# Mutating an antibody Fv against phosphocarrier protein HPr

Target, phosphocarrier protein HPr from the Terrabacteria group: MKEITVTVVDPVGLHARPATVAVNAASKFKSEVKVSYKGRTVNMKSIMGVMSLGIPTQSEITISCEGDDEDSAVKTIEDVLRAQKVIA

Starting Fv (chains H: and L:, each numbered sequentially; target residues take no prefix): VH: EVQLVESGAEVKKPGSSVKVSCKASGDTFSNKLRSWVRQAPGQGLEWMGGIFPIVDFINYAQKFQGRVTITADESTSTAYMELSSLRSEDTAVYYCARAVTPRLSPNEVTNVMDVWGQGTTVTVSS VL: QSALTQPASVSGSLGQSVTISCTGSSSDVGRYFAVSWYQQHPGKAPNLMIYDTNRASGVSNRFSGSKSGNTASLTISGLQAEDEADYYCSSDLDNDKYVFGGGTKLTVL

Structure prediction before any mutation:
Amino acid sequence: MKEITVTVVDPVGLHARPATVAVNAASKFKSEVKVSYKGRTVNMKSIMGVMSLGIPTQSEITISCEGDDEDSAVKTIEDVLRAQKVIA
Amino acid sequence: EVQLVESGAEVKKPGSSVKVSCKASGDTFSNKLRSWVRQAPGQGLEWMGGIFPIVDFINYAQKFQGRVTITADESTSTAYMELSSLRSEDTAVYYCARAVTPRLSPNEVTNVMDVWGQGTTVTVSS
Amino acid sequence: QSALTQPASVSGSLGQSVTISCTGSSSDVGRYFAVSWYQQHPGKAPNLMIYDTNRASGVSNRFSGSKSGNTASLTISGLQAEDEADYYCSSDLDNDKYVFGGGTKLTVL
């Protein structure tokens, strides 16, 4: 398992378009991808799950990847979210 | 009280299309996943697809990809499922359902279909 | 490829308990954390009974859900005639997709 802890900086938080960006990035990998906020963890490949967390801007989140492609998953998800200004 | 009311029964010829509507009331339409599930006579439940209107997120079961179109009209709180190129084996009851994310535990959530429409019978015969 | 396997039928006597199993394959479903259970009477829409191990609102405490490994179980105690129905397990998949088991017909003797 590989994980990172990052800060959401998109002004809307992890909702709407930023949530879709995150879900789409996670969905490209075979690894199990989870996102955690304030002790709650959901499947990052689920738009319903991610939206249910209600993550506001400036929140700290943890993204975990577990599987054969976990190293490339965590790196690529971080790179995509940073490039799209979803995280710092 | 959340309710889902579906359109009336349909009799169709092979090769035609059917469009079933599902009007929601008593909840916030756009922030719930709106799903379609069918059941052929004497058979089990089969998920067809769904739409999450607030972000226009749509997914279909692979079996129906290319024949099913699911849409939503937020102004009328109504979801639609259209199935084209109908065959006799498409004879079934078509349910709409809404999905929600109830709490399980601090570490887990799931999506469940907590409210269902009454079902729309579609009969395909020549 | 089936993702969730249920027995085709189970039976029990009034007042007894029955258990319906639902077994998944981790390679086919993607996730089995929260298997849900639906009851369906003839001619009616399905009704949510259990999500993971929790009862849905208004569901009798005679219904309970449990899980171990890749197998979830629905247990119905104190069987009543109205419990005679079809029971489906389900699981959510990645990208908000769903799968149902094949269903189990419960006969109350």

All structures and outcomes here are computed predictions, and none has been confirmed by experiment.

## H:P106N

H:Pro106, in CDR-H3, only grazes the target's Gly39, Arg40 and Thr41. Replacing it with asparagine is predicted to boost binding. H:Asn106 makes no lasting contact, but its neighbour H:Asn107 gains a backbone hydrogen bond with Thr41, while L:Asp96 stops packing against Met48. Removing proline's ring probably frees the loop to pair with the target strand. This variant becomes the parent sequence.

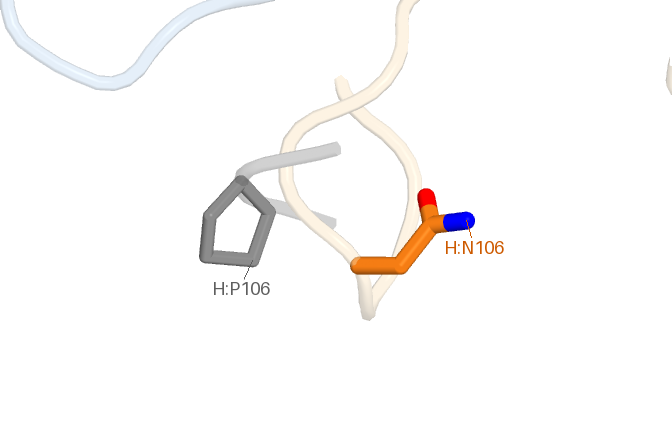
H:P106N, with the old binder overlaid on the new pose, the old side chain gray and the new orange; target residues, blue in close-ups, are too distant to appear. In every panel, a dashed line is a polar contact in that particular model; the text follows the consensus of the predictions, so the two can differ.

## L:Y32G

L:Tyr32, in CDR-L1, has no steady partner on the target. With glycine here, predicted binding is essentially unchanged. L:Gly32 brushes Glu32 and H:Glu108 settles against Thr41. The ring seems to contribute little, and the parent sequence stays as it is.

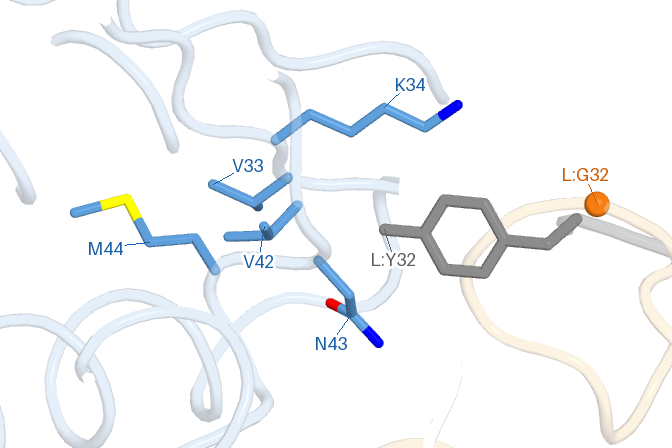
L:Y32G, with target residues including Lys34, Val42 and Asn43.

## L:D94F

In CDR-L3, L:Asp94 hydrogen-bonds to Asn43 and lies against Lys45, forming a salt bridge. The phenylalanine variant scores far below the parent sequence. It cannot be placed reliably on the target, so its contacts are unknown, but a nonpolar ring could supply neither polar interaction.

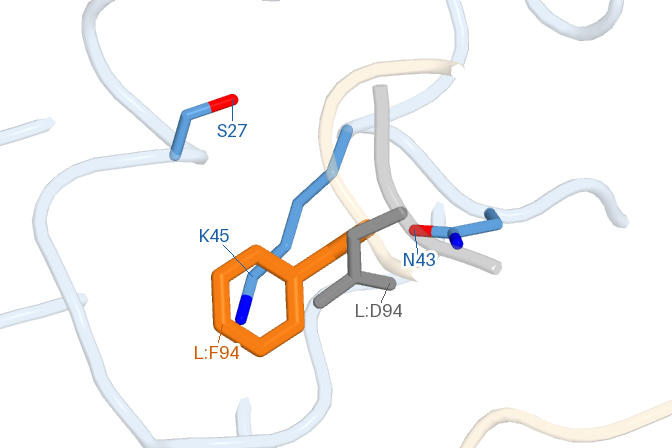
L:D94F beside the target's Ser27, Asn43 and Lys45.

## H:T101Y

H:Thr101, in CDR-H3, rests against Met48 and Ser52. With tyrosine, the modelled interface deteriorates sharply. The ring touches only Met48, and the pose shifts: H:Ala99 leaves Met48, H:Asn107 loses its Thr41 bond, and L:Asn95 loses a hydrogen bond to the Lys45 backbone. Tyrosine is probably too large to sit against this helix.

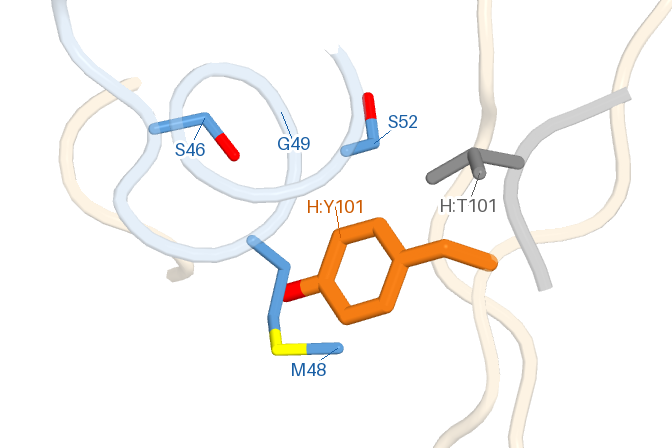
H:T101Y with the target's Ser46, Met48, Gly49 and Ser52.

## L:N95W

L:Asn95, in CDR-L3, hydrogen-bonds to Ser27 and to the backbone of Lys45. The tryptophan variant is expected to be a much weaker binder. No trustworthy pose emerges; a bulky indole plausibly cannot reproduce the small amide's bonding geometry.

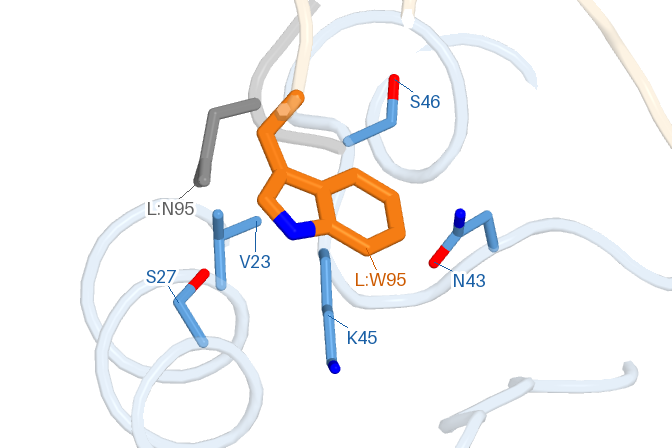
L:N95W among target residues including Val23, Ser27 and Lys45.

## H:V100I and L:D94N

H:Val100, in CDR-H3, skims Met48, while L:Asp94 engages Asn43 and Lys45. Changed to isoleucine and asparagine, they come out far behind in the prediction, with no dependable pose. Asparagine keeps aspartate's shape without its charge, so a missing salt bridge is a reasonable suspect, although the two mutations cannot be separated.

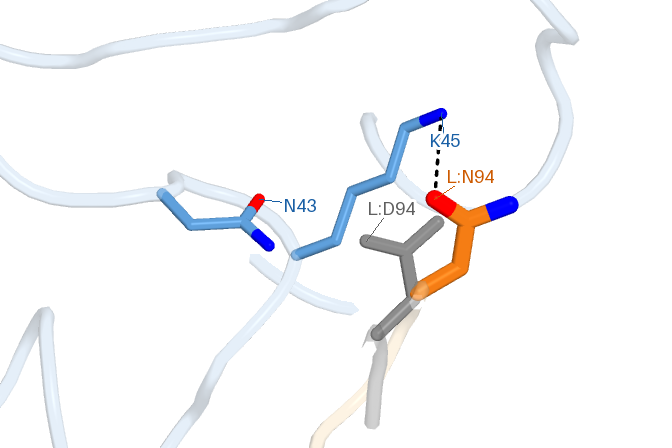
L:D94N with the target's Asn43 and Lys45.

## L:D94W

Here tryptophan replaces L:Asp94, the partner of Asn43 and Lys45. The mutation is predicted to diminish binding greatly.

The indole lies against Glu32, Asn43 and Lys45, but the hydrogen bond and salt bridge are gone. L:Asn95 and L:Asp96 each lose a bond to the target backbone, H:Thr101 leaves Ser52, and L:Arg31 approaches the similarly charged Lys34, though H:Phe57 gains contact with Val23. Added packing apparently cannot substitute for the carboxylate, which all three replacements at this position lack.

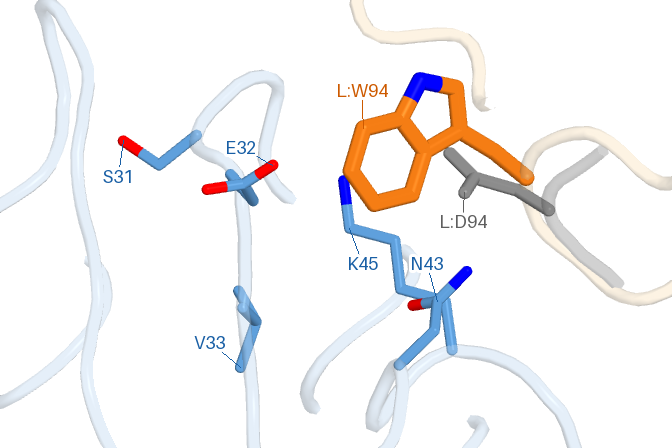
L:D94W with target residues including Glu32, Asn43 and Lys45.

## H:A99Y and L:D96T

H:Ala99, in CDR-H3, touches Met48; L:Asp96, in CDR-L3, hydrogen-bonds to Ser46 and the backbone of Ile47 and Met48. The variant carrying tyrosine and threonine scores far below the parent sequence, and its placement is uncertain. Aspartate suits the exposed backbone NH groups at the start of a helix, so losing that cap, crowding Met48, or both could be responsible.

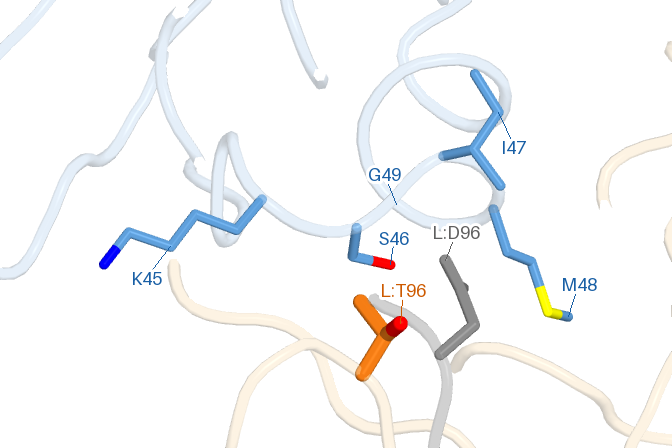
L:D96T overlaid on the earlier design's pose, with target residues Lys45 through Gly49.

## H:K32Y and H:P102L

Neither H:Lys32 in CDR-H1 nor H:Pro102 in CDR-H3 contacts the target consistently. With tyrosine and leucine in their places, the modelled interface improves.

The new residues make no steady contact either. L:Asp96 regains its packing against Met48, while H:Phe52 leaves Met51 and H:Thr101 leaves Met48. These contacts do not explain the gain; altered loop shape might, but neither mutation can be credited alone. Both join the parent sequence.

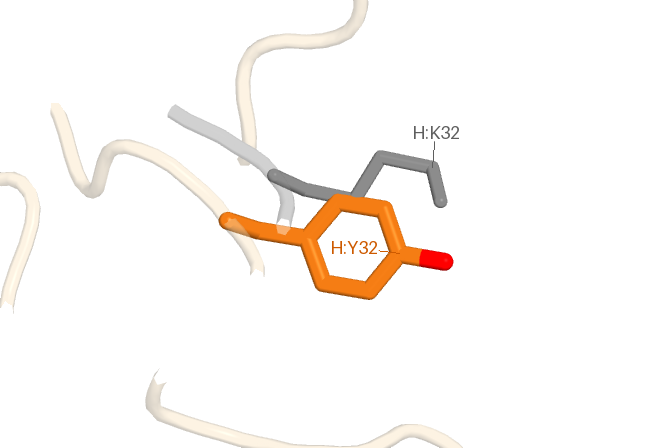
H:K32Y, with no target residue near enough to draw.

## H:A99L

The methyl group of H:Ala99 sits against Met48. Enlarging it to leucine is predicted to diminish binding. H:Leu99 still meets Met48, but H:Asn111 loses a hydrogen bond to Ser46. Together with the earlier tyrosine variant, this suggests little spare room here.

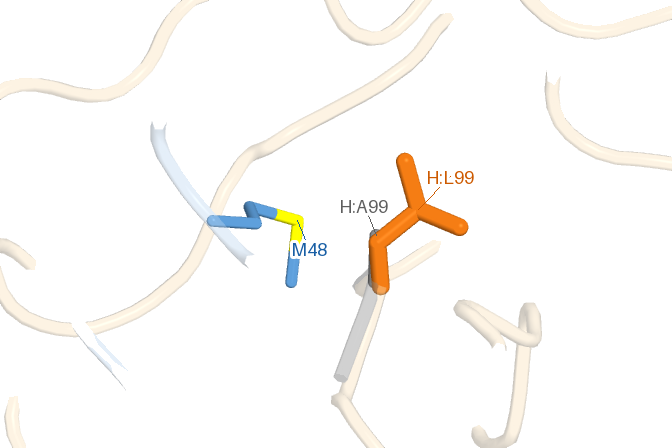
H:A99L beside the target's Met48.

## H:F52I

H:Phe52, in CDR-H2, currently contacts Met48. The isoleucine variant scores about level with the parent sequence and is not kept. H:Ile52 reaches both Ile47 and Met48, while H:Val55 loses Met51, and H:Ala99 and H:Asn111 lose Met48. The gains and losses in packing appear to cancel.

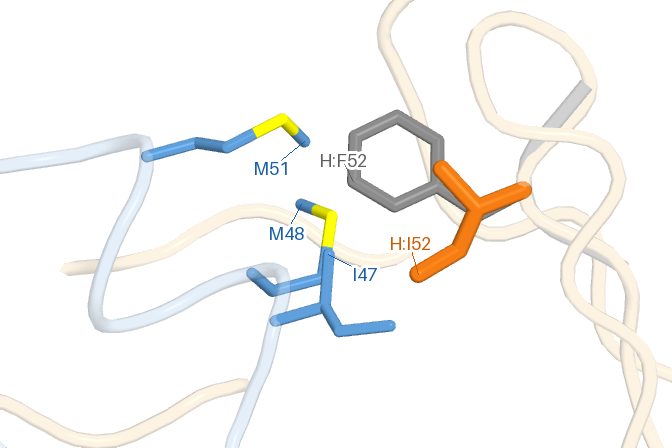
H:F52I with the target's Ile47, Met48 and Met51.

## H:L33I

H:Leu33, in CDR-H1, also leans on Met48. Its isomer isoleucine comes out behind in the prediction. The contact persists and H:Phe52 regains Met51, but L:Asp96 no longer packs against Met48. Branching nearer the backbone may disturb the fit around the methionine.

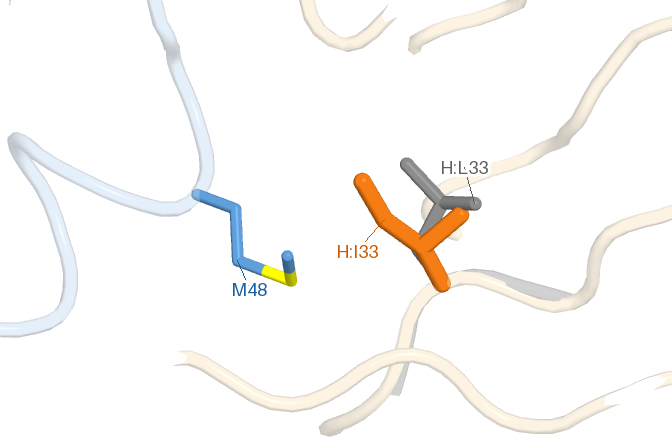
H:L33I next to the target's Met48.

## L:R31S and L:D96N

L:Arg31, in CDR-L1, lies against Glu32, and L:Asp96 holds Ser46, Ile47 and Met48. With serine and asparagine, the Fv is expected to be a far weaker binder, and the prediction gives no reliable pose. Both variants lacking L:Asp96 fare badly, hinting that its charge matters, but each carries a second mutation.

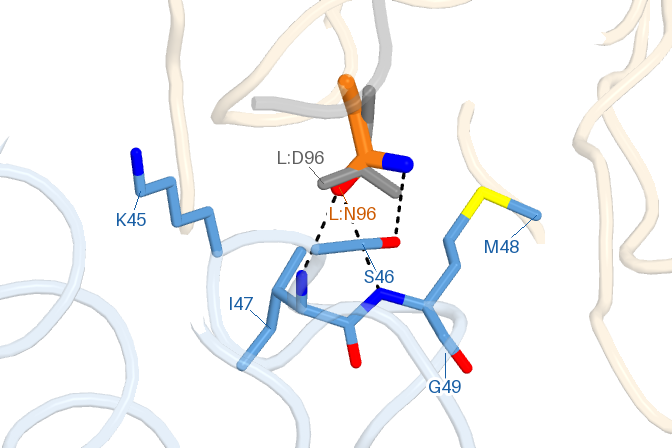
L:D96N with target residues Lys45 through Gly49.

## H:N106E

H:Asn106, introduced earlier, still has no stable target contact. Changing it to glutamate brings the variant out ahead in the prediction.

H:Glu106 forms a salt bridge with Arg40 and takes over the Thr41 backbone bond from H:Asn107. Elsewhere, H:Phe52 recovers Met51 and H:Asn111 loses its Ser46 bond. Glutamate likely preserves the freedom gained by removing proline while adding a complementary charge. The mutation enters the parent sequence.

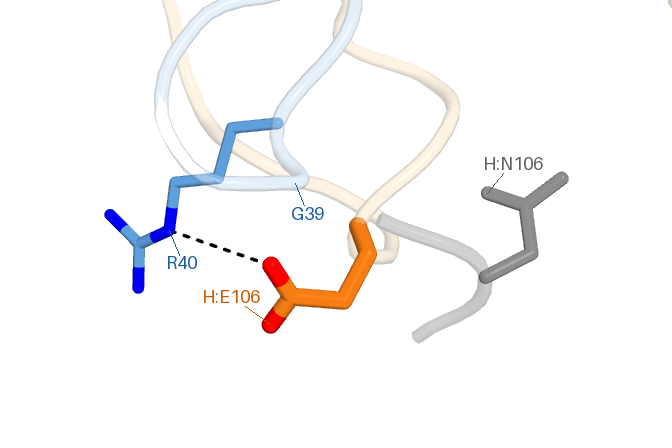
H:N106E, with the old binder overlaid on the new pose, near the target's Gly39 and Arg40.

## L:R31V and L:N95Y

L:Arg31 now forms a salt bridge with Glu32, while L:Asn95 bonds to Ser27 and the Lys45 backbone. With valine and tyrosine, the modelled interface deteriorates.

L:Val31 hardly reaches Glu32. L:Tyr95 packs against Val23 and Ser27, bonds to Asn24 and keeps the backbone pairing with Lys45, but loses asparagine's other hydrogen bonds. H:Asn111 regains its Ser46 bond. The lost polar interactions probably outweigh these gains, though either mutation could be responsible.

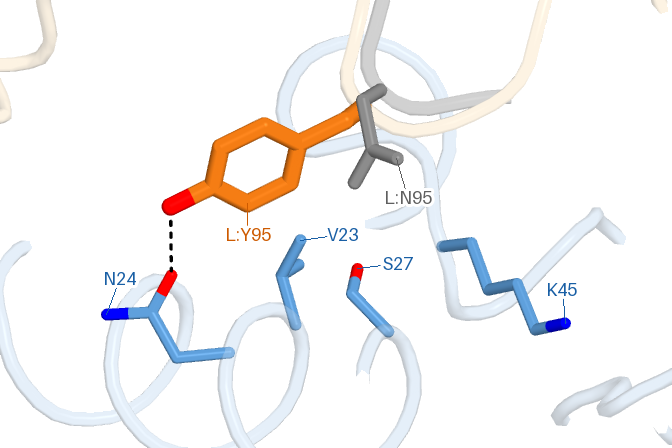
L:N95Y with the target's Val23, Asn24, Ser27 and Lys45.

## H:R103D

H:Arg103, in CDR-H3, lies against Arg40, bringing two positive charges together. The aspartate variant scores below the parent sequence. H:Asp103 does form a salt bridge with Arg40, while the Thr41 backbone bond moves from H:Glu106 back to H:Asn107 and H:Asn111 bonds to Ser46 again. Perhaps the two acids compete for Arg40, or arginine's packing is worth more than its repulsion costs.

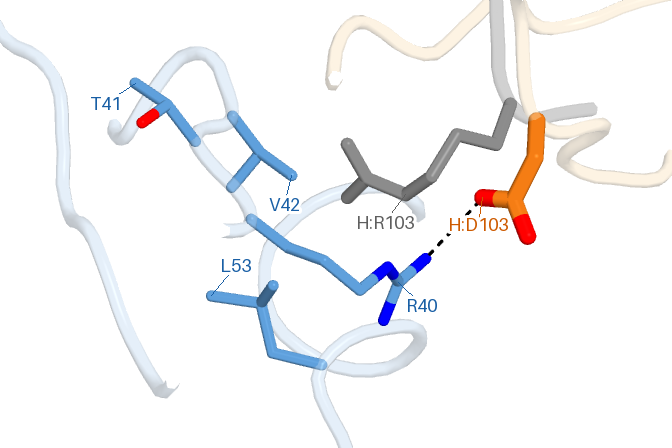
H:R103D with the target's Arg40, Thr41, Val42 and Leu53.

## What HPr wants from a binder

The best design carries H:K32Y, H:P102L and H:P106E. It scores far above the starting Fv, with a confidently predicted interface.

Final sequence: VH: EVQLVESGAEVKKPGSSVKVSCKASGDTFSNYLRSWVRQAPGQGLEWMGGIFPIVDFINYAQKFQGRVTITADESTSTAYMELSSLRSEDTAVYYCARAVTLRLSENEVTNVMDVWGQGTTVTVSS VL: QSALTQPASVSGSLGQSVTISCTGSSSDVGRYFAVSWYQQHPGKAPNLMIYDTNRASGVSNRFSGSKSGNTASLTISGLQAEDEADYYCSSDLDNDKYVFGGGTKLTVL

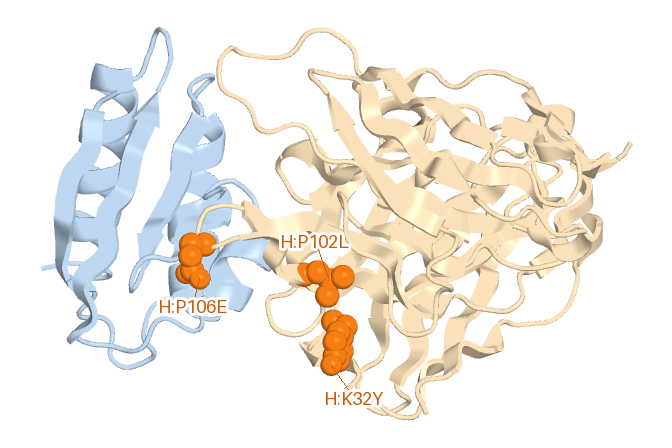
The final complex, with the target pale blue, the binder pale orange and side chains that differ from the start as orange spheres.

The predictions favor a snug, largely hydrophobic surface around Ile47, Met48 and Met51, built from H:Leu33, H:Phe52, H:Val55, H:Phe57, H:Ala99 and H:Asn111. Isoleucine is tolerated at H:52 but disfavored at H:33, and H:99 and H:101 do best small.

They also favor short polar side chains in CDR-L3: L:Asp94 for Asn43 and Lys45, L:Asn95 for Ser27 and the Lys45 backbone, and probably L:Asp96 at the start of the helix. Along the target strands, they prefer a proline-free CDR-H3 that pairs with Thr41 and offers H:Glu106 to Arg40, while H:Glu108 meets Lys34.

The changes to avoid, by these predictions, are trading CDR-L3's polar bonds for aromatic bulk, crowding Met48, and reversing a charge merely because it sits near a like one.